User: What is the target?

Model: A bacterial virulence factor domain-containing protein, possibly just one domain of it.

User: Here is its sequence: MATYKILYWQEVPSQIRAEDGEDEITLPMPPKFMERIDQLATQRGLHGSDDYLAQWRWSDEEEREGSAQEVAEAVKAELESNCP

And the starting nanobody, numbered sequentially along its chain: DVQLVESGGGLVQPGGSLRLSCAASGDIFIILIMGWYRQAPGKQRELVATISLFGRTNYADSVKGRFTISRDNAKNTVYLQMNSLRPEDTAVYYCNAVILNRSGEVLKYWGQGTLVTVSS

Structure prediction before any mutation:
């Protein structure tokens, strides 16, 4: 049993954090997600450090069966499948 | 923690050039945005230029065409090439970065500043 949460910039996921009492795993999304964040920040005029910083948020924690590593990988795969 | 250290400031004549550098060190996973701000005596700090992780840039109107921001991600360093300098560019220049650390926190950091004086 692991808990996990996702770090977002507005609607775009950037990484998954998962914990299971043994390990704490941080798993980044593929580079195209960060590239999308850069693109959206530019398009939406969020260039100043304060405006840009304010868009980062963690999701609520959720539980899932498996190790921290297994859960992080599964969540990453699901997030990847939702992105064109 | 993270430290930003600026260098390259100094005294230069109008029309001259300077190159500023700012190196970041410490608890860094990814530097998301780097930038330069400046503050002249008696004035508020203003944005000069920013550069994102993938190289997207933004400039204040007052410096467009004269200043160029760039970054070297391997060295965690941002540069500001300042050409055609004018007396009104005289200010303390501050490096700024928004950084994702290894604990998953996204935080803003400032350097100590480097003085640029443009005077005959």
């Amino acid at each position: 049993m692991a808990t996990y949460k996702i770090l977002y910039w507005q609607e775009v996921p950037s990484q998954i954090r998962a914990e299971d009492g043994e390990d704490e795993i941080t798993l980044p999304m593929p580079p195209k997600f960060m590239e999308r964040i850069d693109q959206l920040a530019t398009q939406r005029g969020l260039h100043g450090s304060d405006d840009y910083l304010a868009q980062w948020r963690w999701s609520d924690e959720e539980e899932r069966e498996g190790s921290a590593q297994e859960v992080a990988e599964a969540v990453k795969a699901e997030l990847e499948s939702n992105c064109p | 923690d993270v430290q930003l250290v600026e260098s390259g400031g100094g005294l230069v004549q109008p029309g001259g050039s300077l190159r500023l550098s700012c190196a970041a060190s410490g608890d860094i996973f990814i530097i998301l945005i780097m930038g330069w701000y400046r503050q002249a005596p008696g004035k508020q700090r203003e944005l000069v230029a920013t550069i994102s992780l993938f190289g997207r840039t933004n400039y204040a109107d007052s410096v467009k065409g004269r200043f160029t921001i760039s970054r070297d991600n391997a060295k965690n360093t941002v540069y500001l090439q300042m050409n055609s300098l004018r007396p009104e560019d005289t200010a303390v220049y501050y490096c700024n970065a928004v950084i994702l650390n290894r604990s998953g926190e996204v935080l803003k950091y400032w350097g100590q500043g480097t003085l640029v004086t443009v005077s005959s």

Where is the site?

Model: It spans the target's helical residues M34, E35, D38, S49, D50, Y52 and L53, loop residue H47, and strand residues including R17, W56 and W58. All structures and binding outcomes here are computed, not measured. Each step mutates the working design, the best binder so far.

User: The first step is L32I, I33T and S103Y. In CDR1, L32 touches target Y52 and W56, and I33 touches Y52; in CDR3, S103's backbone hydrogen-bonds to target R17. Which way does affinity move?

Model: Sharply downward, by prediction. No reliable pose emerges, so contacts cannot explain it.

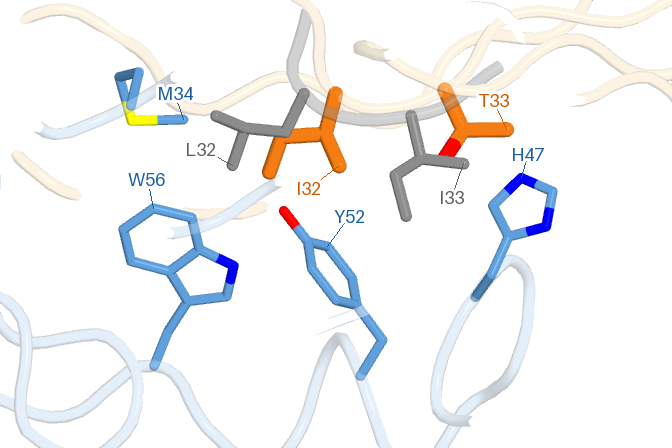
L32I and I33T near target Y52 and W56, with old side chains gray, new ones orange and target residues blue. These views use one predicted model apiece and draw its polar contacts as dashes; the description keeps to bonds found in a majority of the models.

User: Do F29V, L32G and L100Y enhance binding? F29 rests on target P28, L32 on target Y52 and W56, and L100 grazes target L7 and Q15.

Model: No, they reduce predicted binding. Y100 reaches target W56, but V29 loses steady contact and G32 only brushes target Y52. Shrinking CDR1's hydrophobic side chains probably costs more than tyrosine adds.

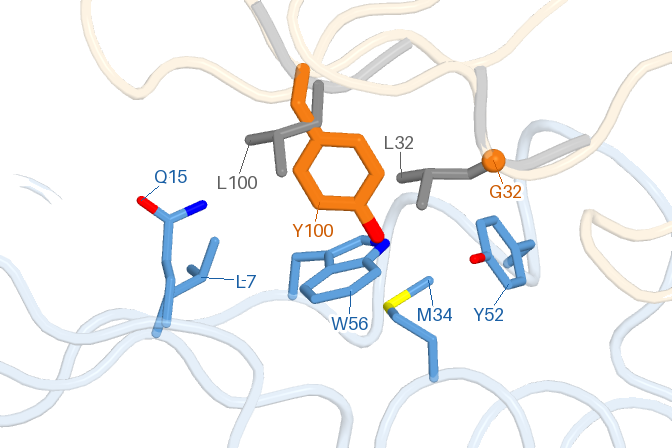
L100Y and L32G with target L7, Y52 and W56.

User: S103 bonds to target R17 through its backbone. Does S103T gain or lose affinity?

Model: Neither; predicted affinity is about unchanged. Threonine keeps that bond, which needs no particular side chain. The starting design stays.

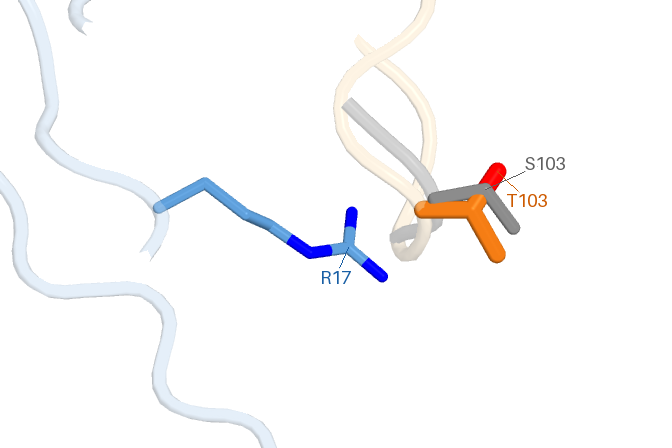
S103T beside target R17.

User: Next come I33V, L53F and R56S. I33 touches target Y52. In CDR2, binder L53 touches target M34 and backbone-bonds to D38, while R56 lies against target D38 and Q39. Where does affinity go?

Model: Far downward in the prediction. V33 keeps its contact and S56 hydrogen-bonds to target T42, but F53 loses target M34 and the D38 bond. The ring may fit poorly, though it isn't tested alone.

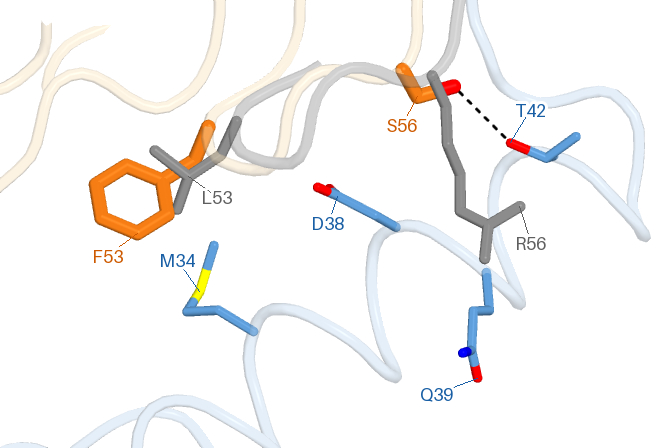
R56S and L53F with target M34, D38 and T42.

User: I33 sits against target Y52. Does I33L alone enhance binding?

Model: Yes, it enhances predicted binding and enters the working design. Leucine touches target S49 as well as Y52; branching farther from the backbone likely fits this spot better.

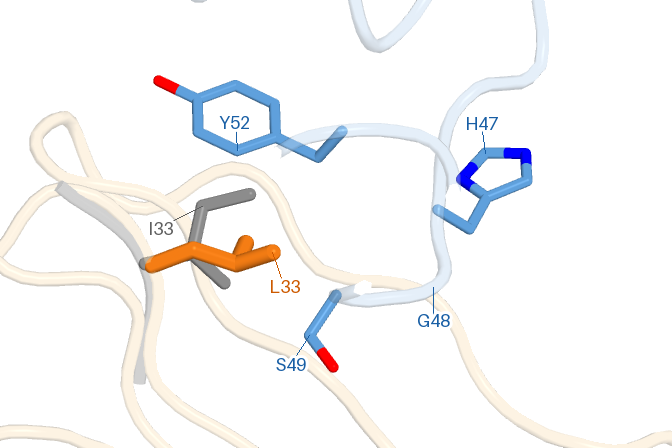
I33L beside target S49 and Y52.

User: F54 in CDR2 covers target M34, E35 and D38, with a backbone bond to D38. Is F54L a gain or a loss?

Model: A predicted loss. Leucine keeps everything except target M34, suggesting that a broad ring covers this helix better.

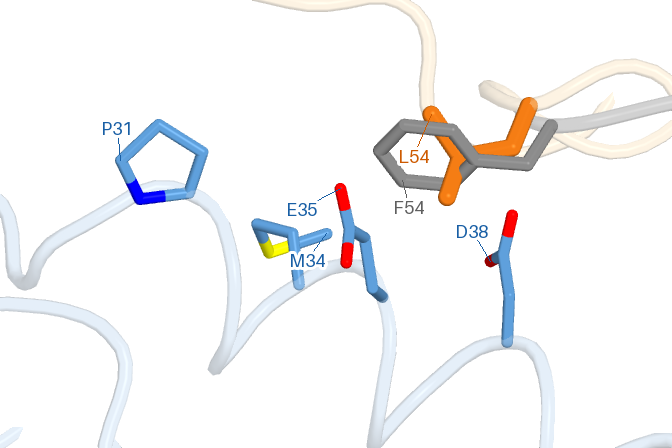
F54L against target M34, E35 and D38.

User: R56 now lies along target D38, Q39 and T42. Which way does R56N move affinity?

Model: Predicted affinity stays about put. Asparagine only skims those residues, while binder L32 gains target M34 and N58 bonds to target H47. Arginine seems dispensable, but the mutation isn't kept.

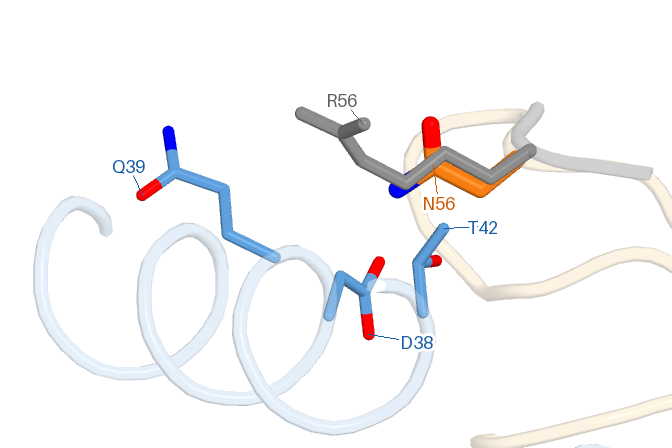
R56N near target D38, Q39 and T42.

User: Do S52L, V98I and S103R enhance binding? S52 hydrogen-bonds to target D38, V98 touches target S49 and Y52, and S103 backbone-bonds to target R17.

Model: Yes, predicted binding improves, and all three carry forward. L52 nestles against target D38 and Y52, I98 adds target L53, and R103 keeps the backbone bond. Binder T50 and N58 gain bonds to target H47, though F54 and K108 lose some packing. Fuller hydrophobic coverage may explain it, but no single mutation can be credited.

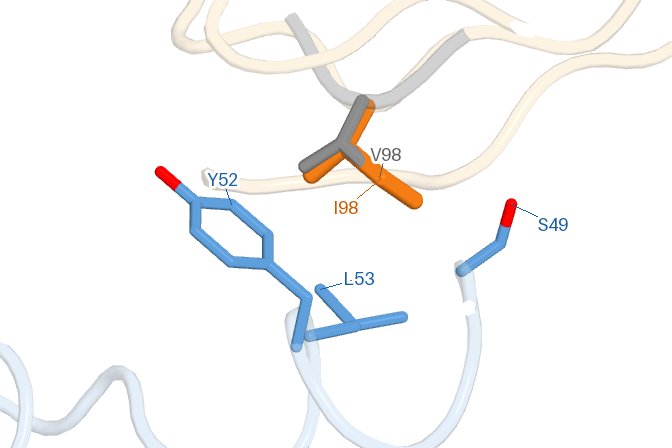
V98I with target S49, Y52 and L53.

User: Do T50Q, I98N and V106M gain or lose affinity? T50 bonds to target H47's backbone, I98 touches target S49, Y52 and L53, and V106 touches target L53 and W56.

Model: They lose heavily in the prediction. Q50 bonds to target S49 instead, N98 keeps only target L53, and M106 only W56. Binder L32 and L33 also leave target Y52. Polar asparagine plausibly disrupts this hydrophobic cluster.

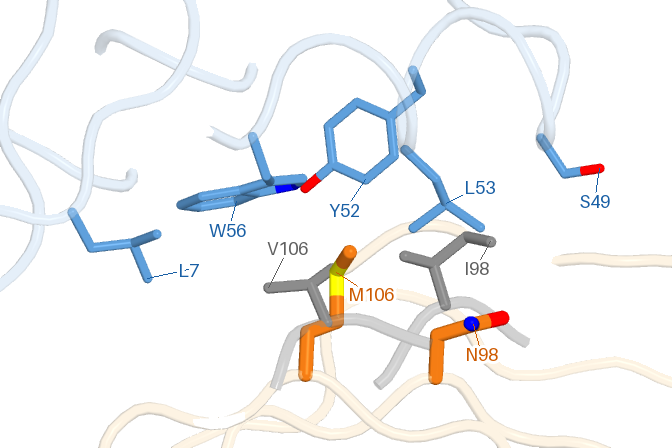
I98N and V106M near target Y52, L53 and W56.

User: Where does affinity move with L33V, R56S and L107F? L33 touches target Y52, R56 meets target D38 and Q39, and L107 grazes target L53.

Model: Steeply downward, as modelled. V33 retains target Y52, S56 just brushes target T42, and F107 has no stable contact. Binder L52 leaves target Y52, Y37 and T50 lose hydrogen bonds, and R103 nears the like-charged target R17. Shorter valine may loosen the surrounding packing.

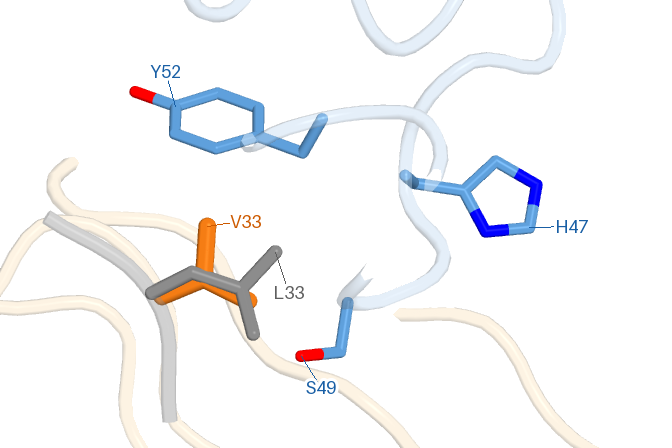
L33V beside target S49 and Y52.

User: Do F29Y, R102Y and K108M enhance binding? F29 grazes target Q15, R102 grazes target R17, and CDR3's K108 forms a salt bridge with target D50.

Model: Yes, they enhance predicted binding, and all join the working design. Both tyrosines make only glancing contact, while M108 lies across target S49, D50 and L53. That packing may outweigh an exposed salt bridge, although the mutation isn't isolated.

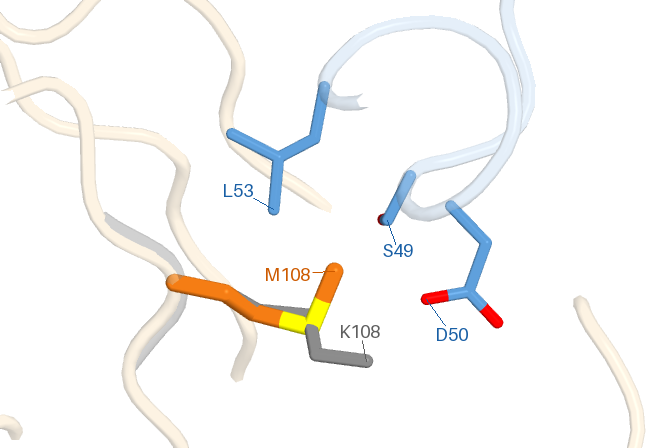
K108M with target S49, D50 and L53.

User: Do L52Y, Y102E and M108T gain or lose? L52 touches target D38 and Y52, Y102 skims target R17, and M108 spans target S49, D50 and L53.

Model: They lose predicted affinity. The binder's new tyrosine adds target A41 and bonds to target L46 and H47, but E102 has no lasting contact. T108 bonds to target S49 and keeps L53 but drops D50, and G104 loses its bond to target W58. New hydrogen bonds apparently don't offset the losses.

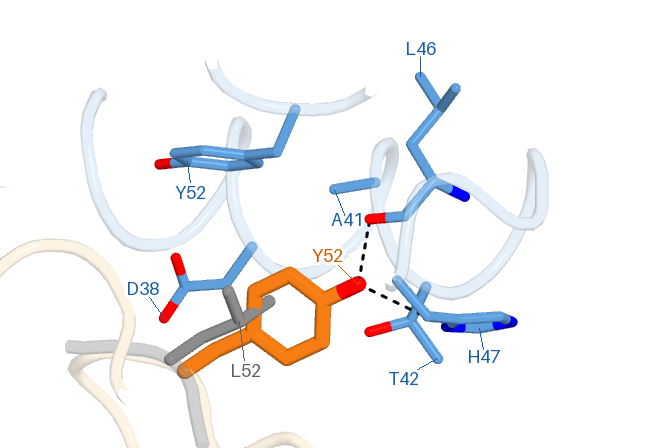
L52Y among target D38, A41, L46, H47 and Y52.

User: Which direction for F54V, N96G and G104Q? F54 covers target M34 and E35, N96 bonds to target S49, and G104 backbone-bonds to target W58.

Model: Far downward, by prediction. V54 keeps its partners and Q104 adds packing on target R17 and W58, but G96 loses contact. Binder L33 and Y37 also lose contacts with target S49, so weaker anchoring there may contribute.

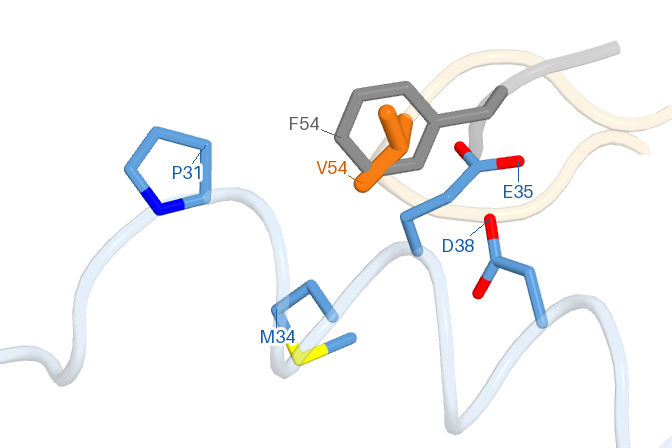
F54V near target M34, E35 and D38.

User: R56 still meets target D38 and Q39. Does R56N enhance binding in this background?

Model: No, predicted binding is essentially unaltered. Asparagine hydrogen-bonds to target T42 instead, apparently an even trade. R56 stays.

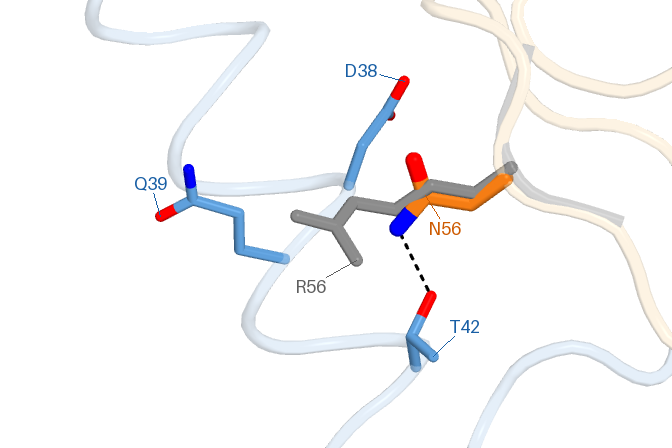
R56N with target D38, Q39 and T42.

User: Do T50Y, L100Y and R103F gain or lose? T50 bonds to target H47's backbone, L100 touches target L7, and R103 backbone-bonds to target R17.

Model: They lose a great deal of predicted affinity. Y50 bonds to target L46, Y100 adds target Q15, and F103 keeps its bond. However, binder N58 loses target H47 and G104 its bond to target W58. The bulky rings may displace their neighbours.

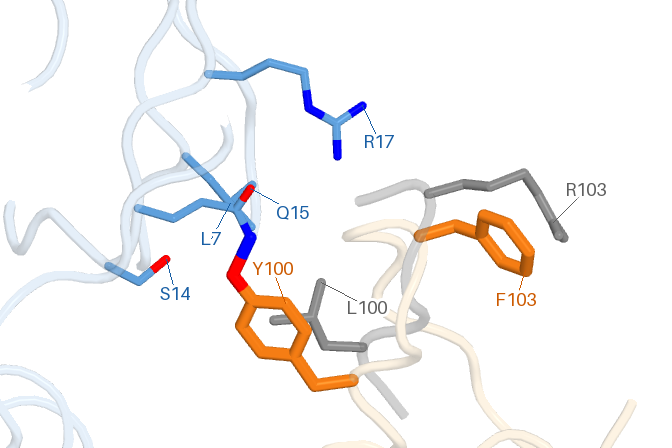
L100Y and R103F near target L7, Q15 and R17.

User: Where do R103Y, G104D and V106E move affinity? R103 and G104 backbone-bond to target R17 and W58 respectively, and V106 touches target L53 and W56.

Model: Sharply downward in the model. Both backbone bonds vanish, and E106 finds no steady partner. Carboxylates probably suit this hydrophobic, aromatic patch poorly.

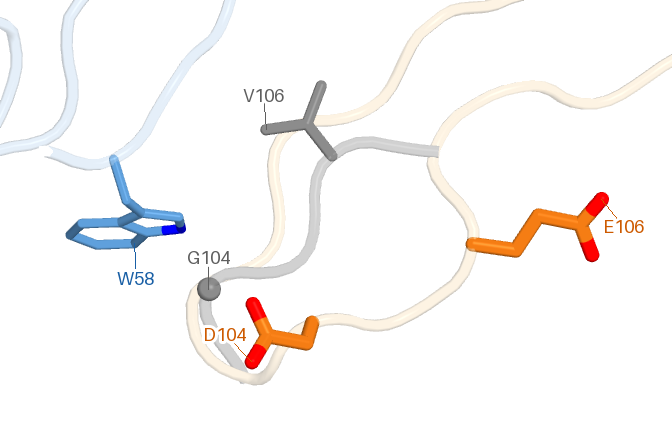
G104D and V106E near target W58, with the old binder laid onto the new pose.

User: Do L52I, N58Y and Y102W enhance binding? L52 touches target D38 and Y52, N58 packs against and bonds to target H47, and Y102 skims target R17.

Model: No, they greatly reduce predicted binding. I52 keeps its partners, Y58 touches target H47 without the bond, W102 loses contact, and binder L32 leaves target M34. These modest changes don't fully explain the drop.

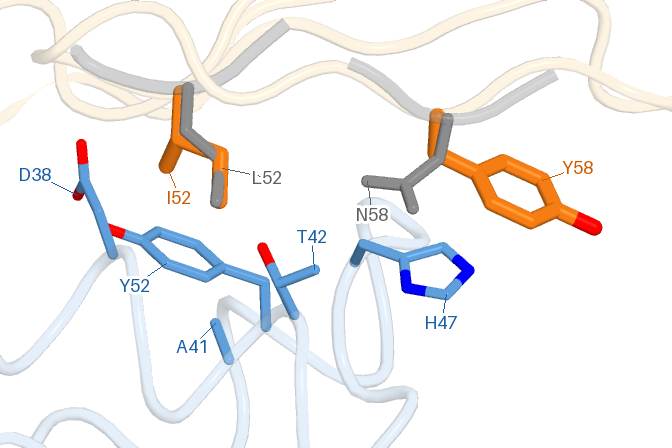
L52I and N58Y with target D38, H47 and Y52.

User: Do L52I, R103K and V106Y gain or lose? L52 touches target D38 and Y52, R103 bonds to target R17, and V106 rests on target L53 and W56.

Model: They lose heavily by prediction, leaving no trustworthy pose. Tyrosine may crowd valine's spot, but that is a guess.

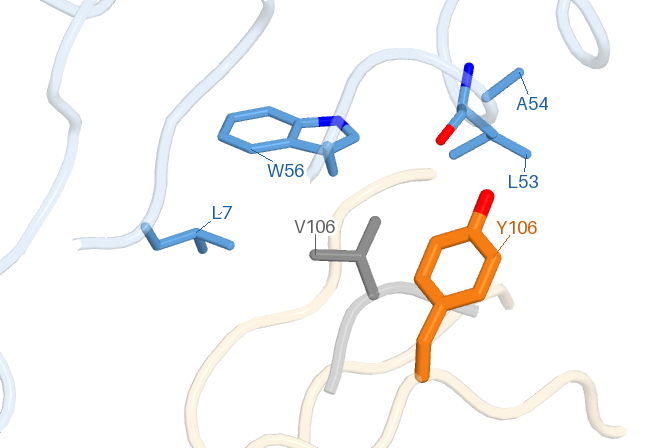
V106Y near target L53 and W56.

User: Which way with F54Y, I98V and G104A? F54 covers target M34 and E35, I98 touches target S49, Y52 and L53, and G104 backbone-bonds to target W58.

Model: Predicted affinity stays roughly put. Y54 preserves the ring's contacts, V98 drops target S49, and A104 swaps the bond for packing on target W58. These conservative changes seem tolerated together, but aren't kept.

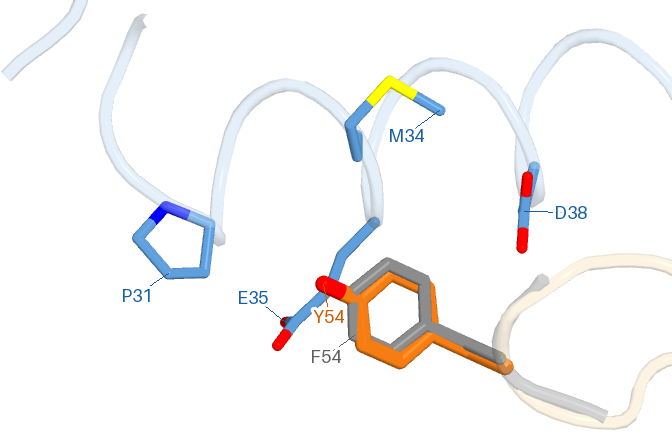
F54Y against target M34, E35 and D38.

User: Which design is best overall?

Model: The one carrying F29Y, I33L, S52L, V98I, R102Y, S103R and K108M. It has a confidently modelled interface and is predicted to bind far better than the start.

Its sequence is: DVQLVESGGGLVQPGGSLRLSCAASGDIYIILLMGWYRQAPGKQRELVATILLFGRTNYADSVKGRFTISRDNAKNTVYLQMNSLRPEDTAVYYCNAIILNYRGEVLMYWGQGTLVTVSS

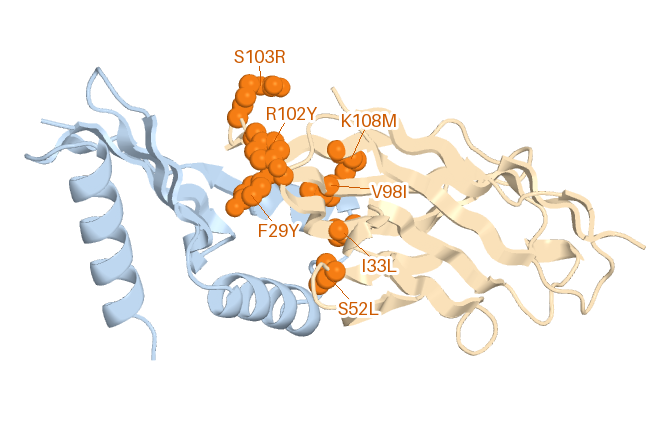
The final complex, target pale blue and binder pale orange, with side chains changed from the start as orange spheres.

User: What does this target want from a binder?

Model: The predictions favor aliphatic side chains around target Y52, L53 and W56: binder L32, L33, L52, I98, V106 and M108. Leucine at 33 has the clearest individual support. Against target M34, E35 and D38, they favor leucine at binder position 53 and an aromatic ring at 54.

The favored design also keeps polar anchors: binder Y37 and N96 to target S49, T50 and N58 to target H47, and backbone bonds to target D38, R17 and W58. Binder position 56 tolerates asparagine.

The predictions argue against shrinking binder residues 32 or 33, losing the ring at 54, putting polar or charged groups at 98 or 106, and placing bulky rings at 50, 53 or 106. Most of those warnings come from combined mutations, so individual blame remains uncertain.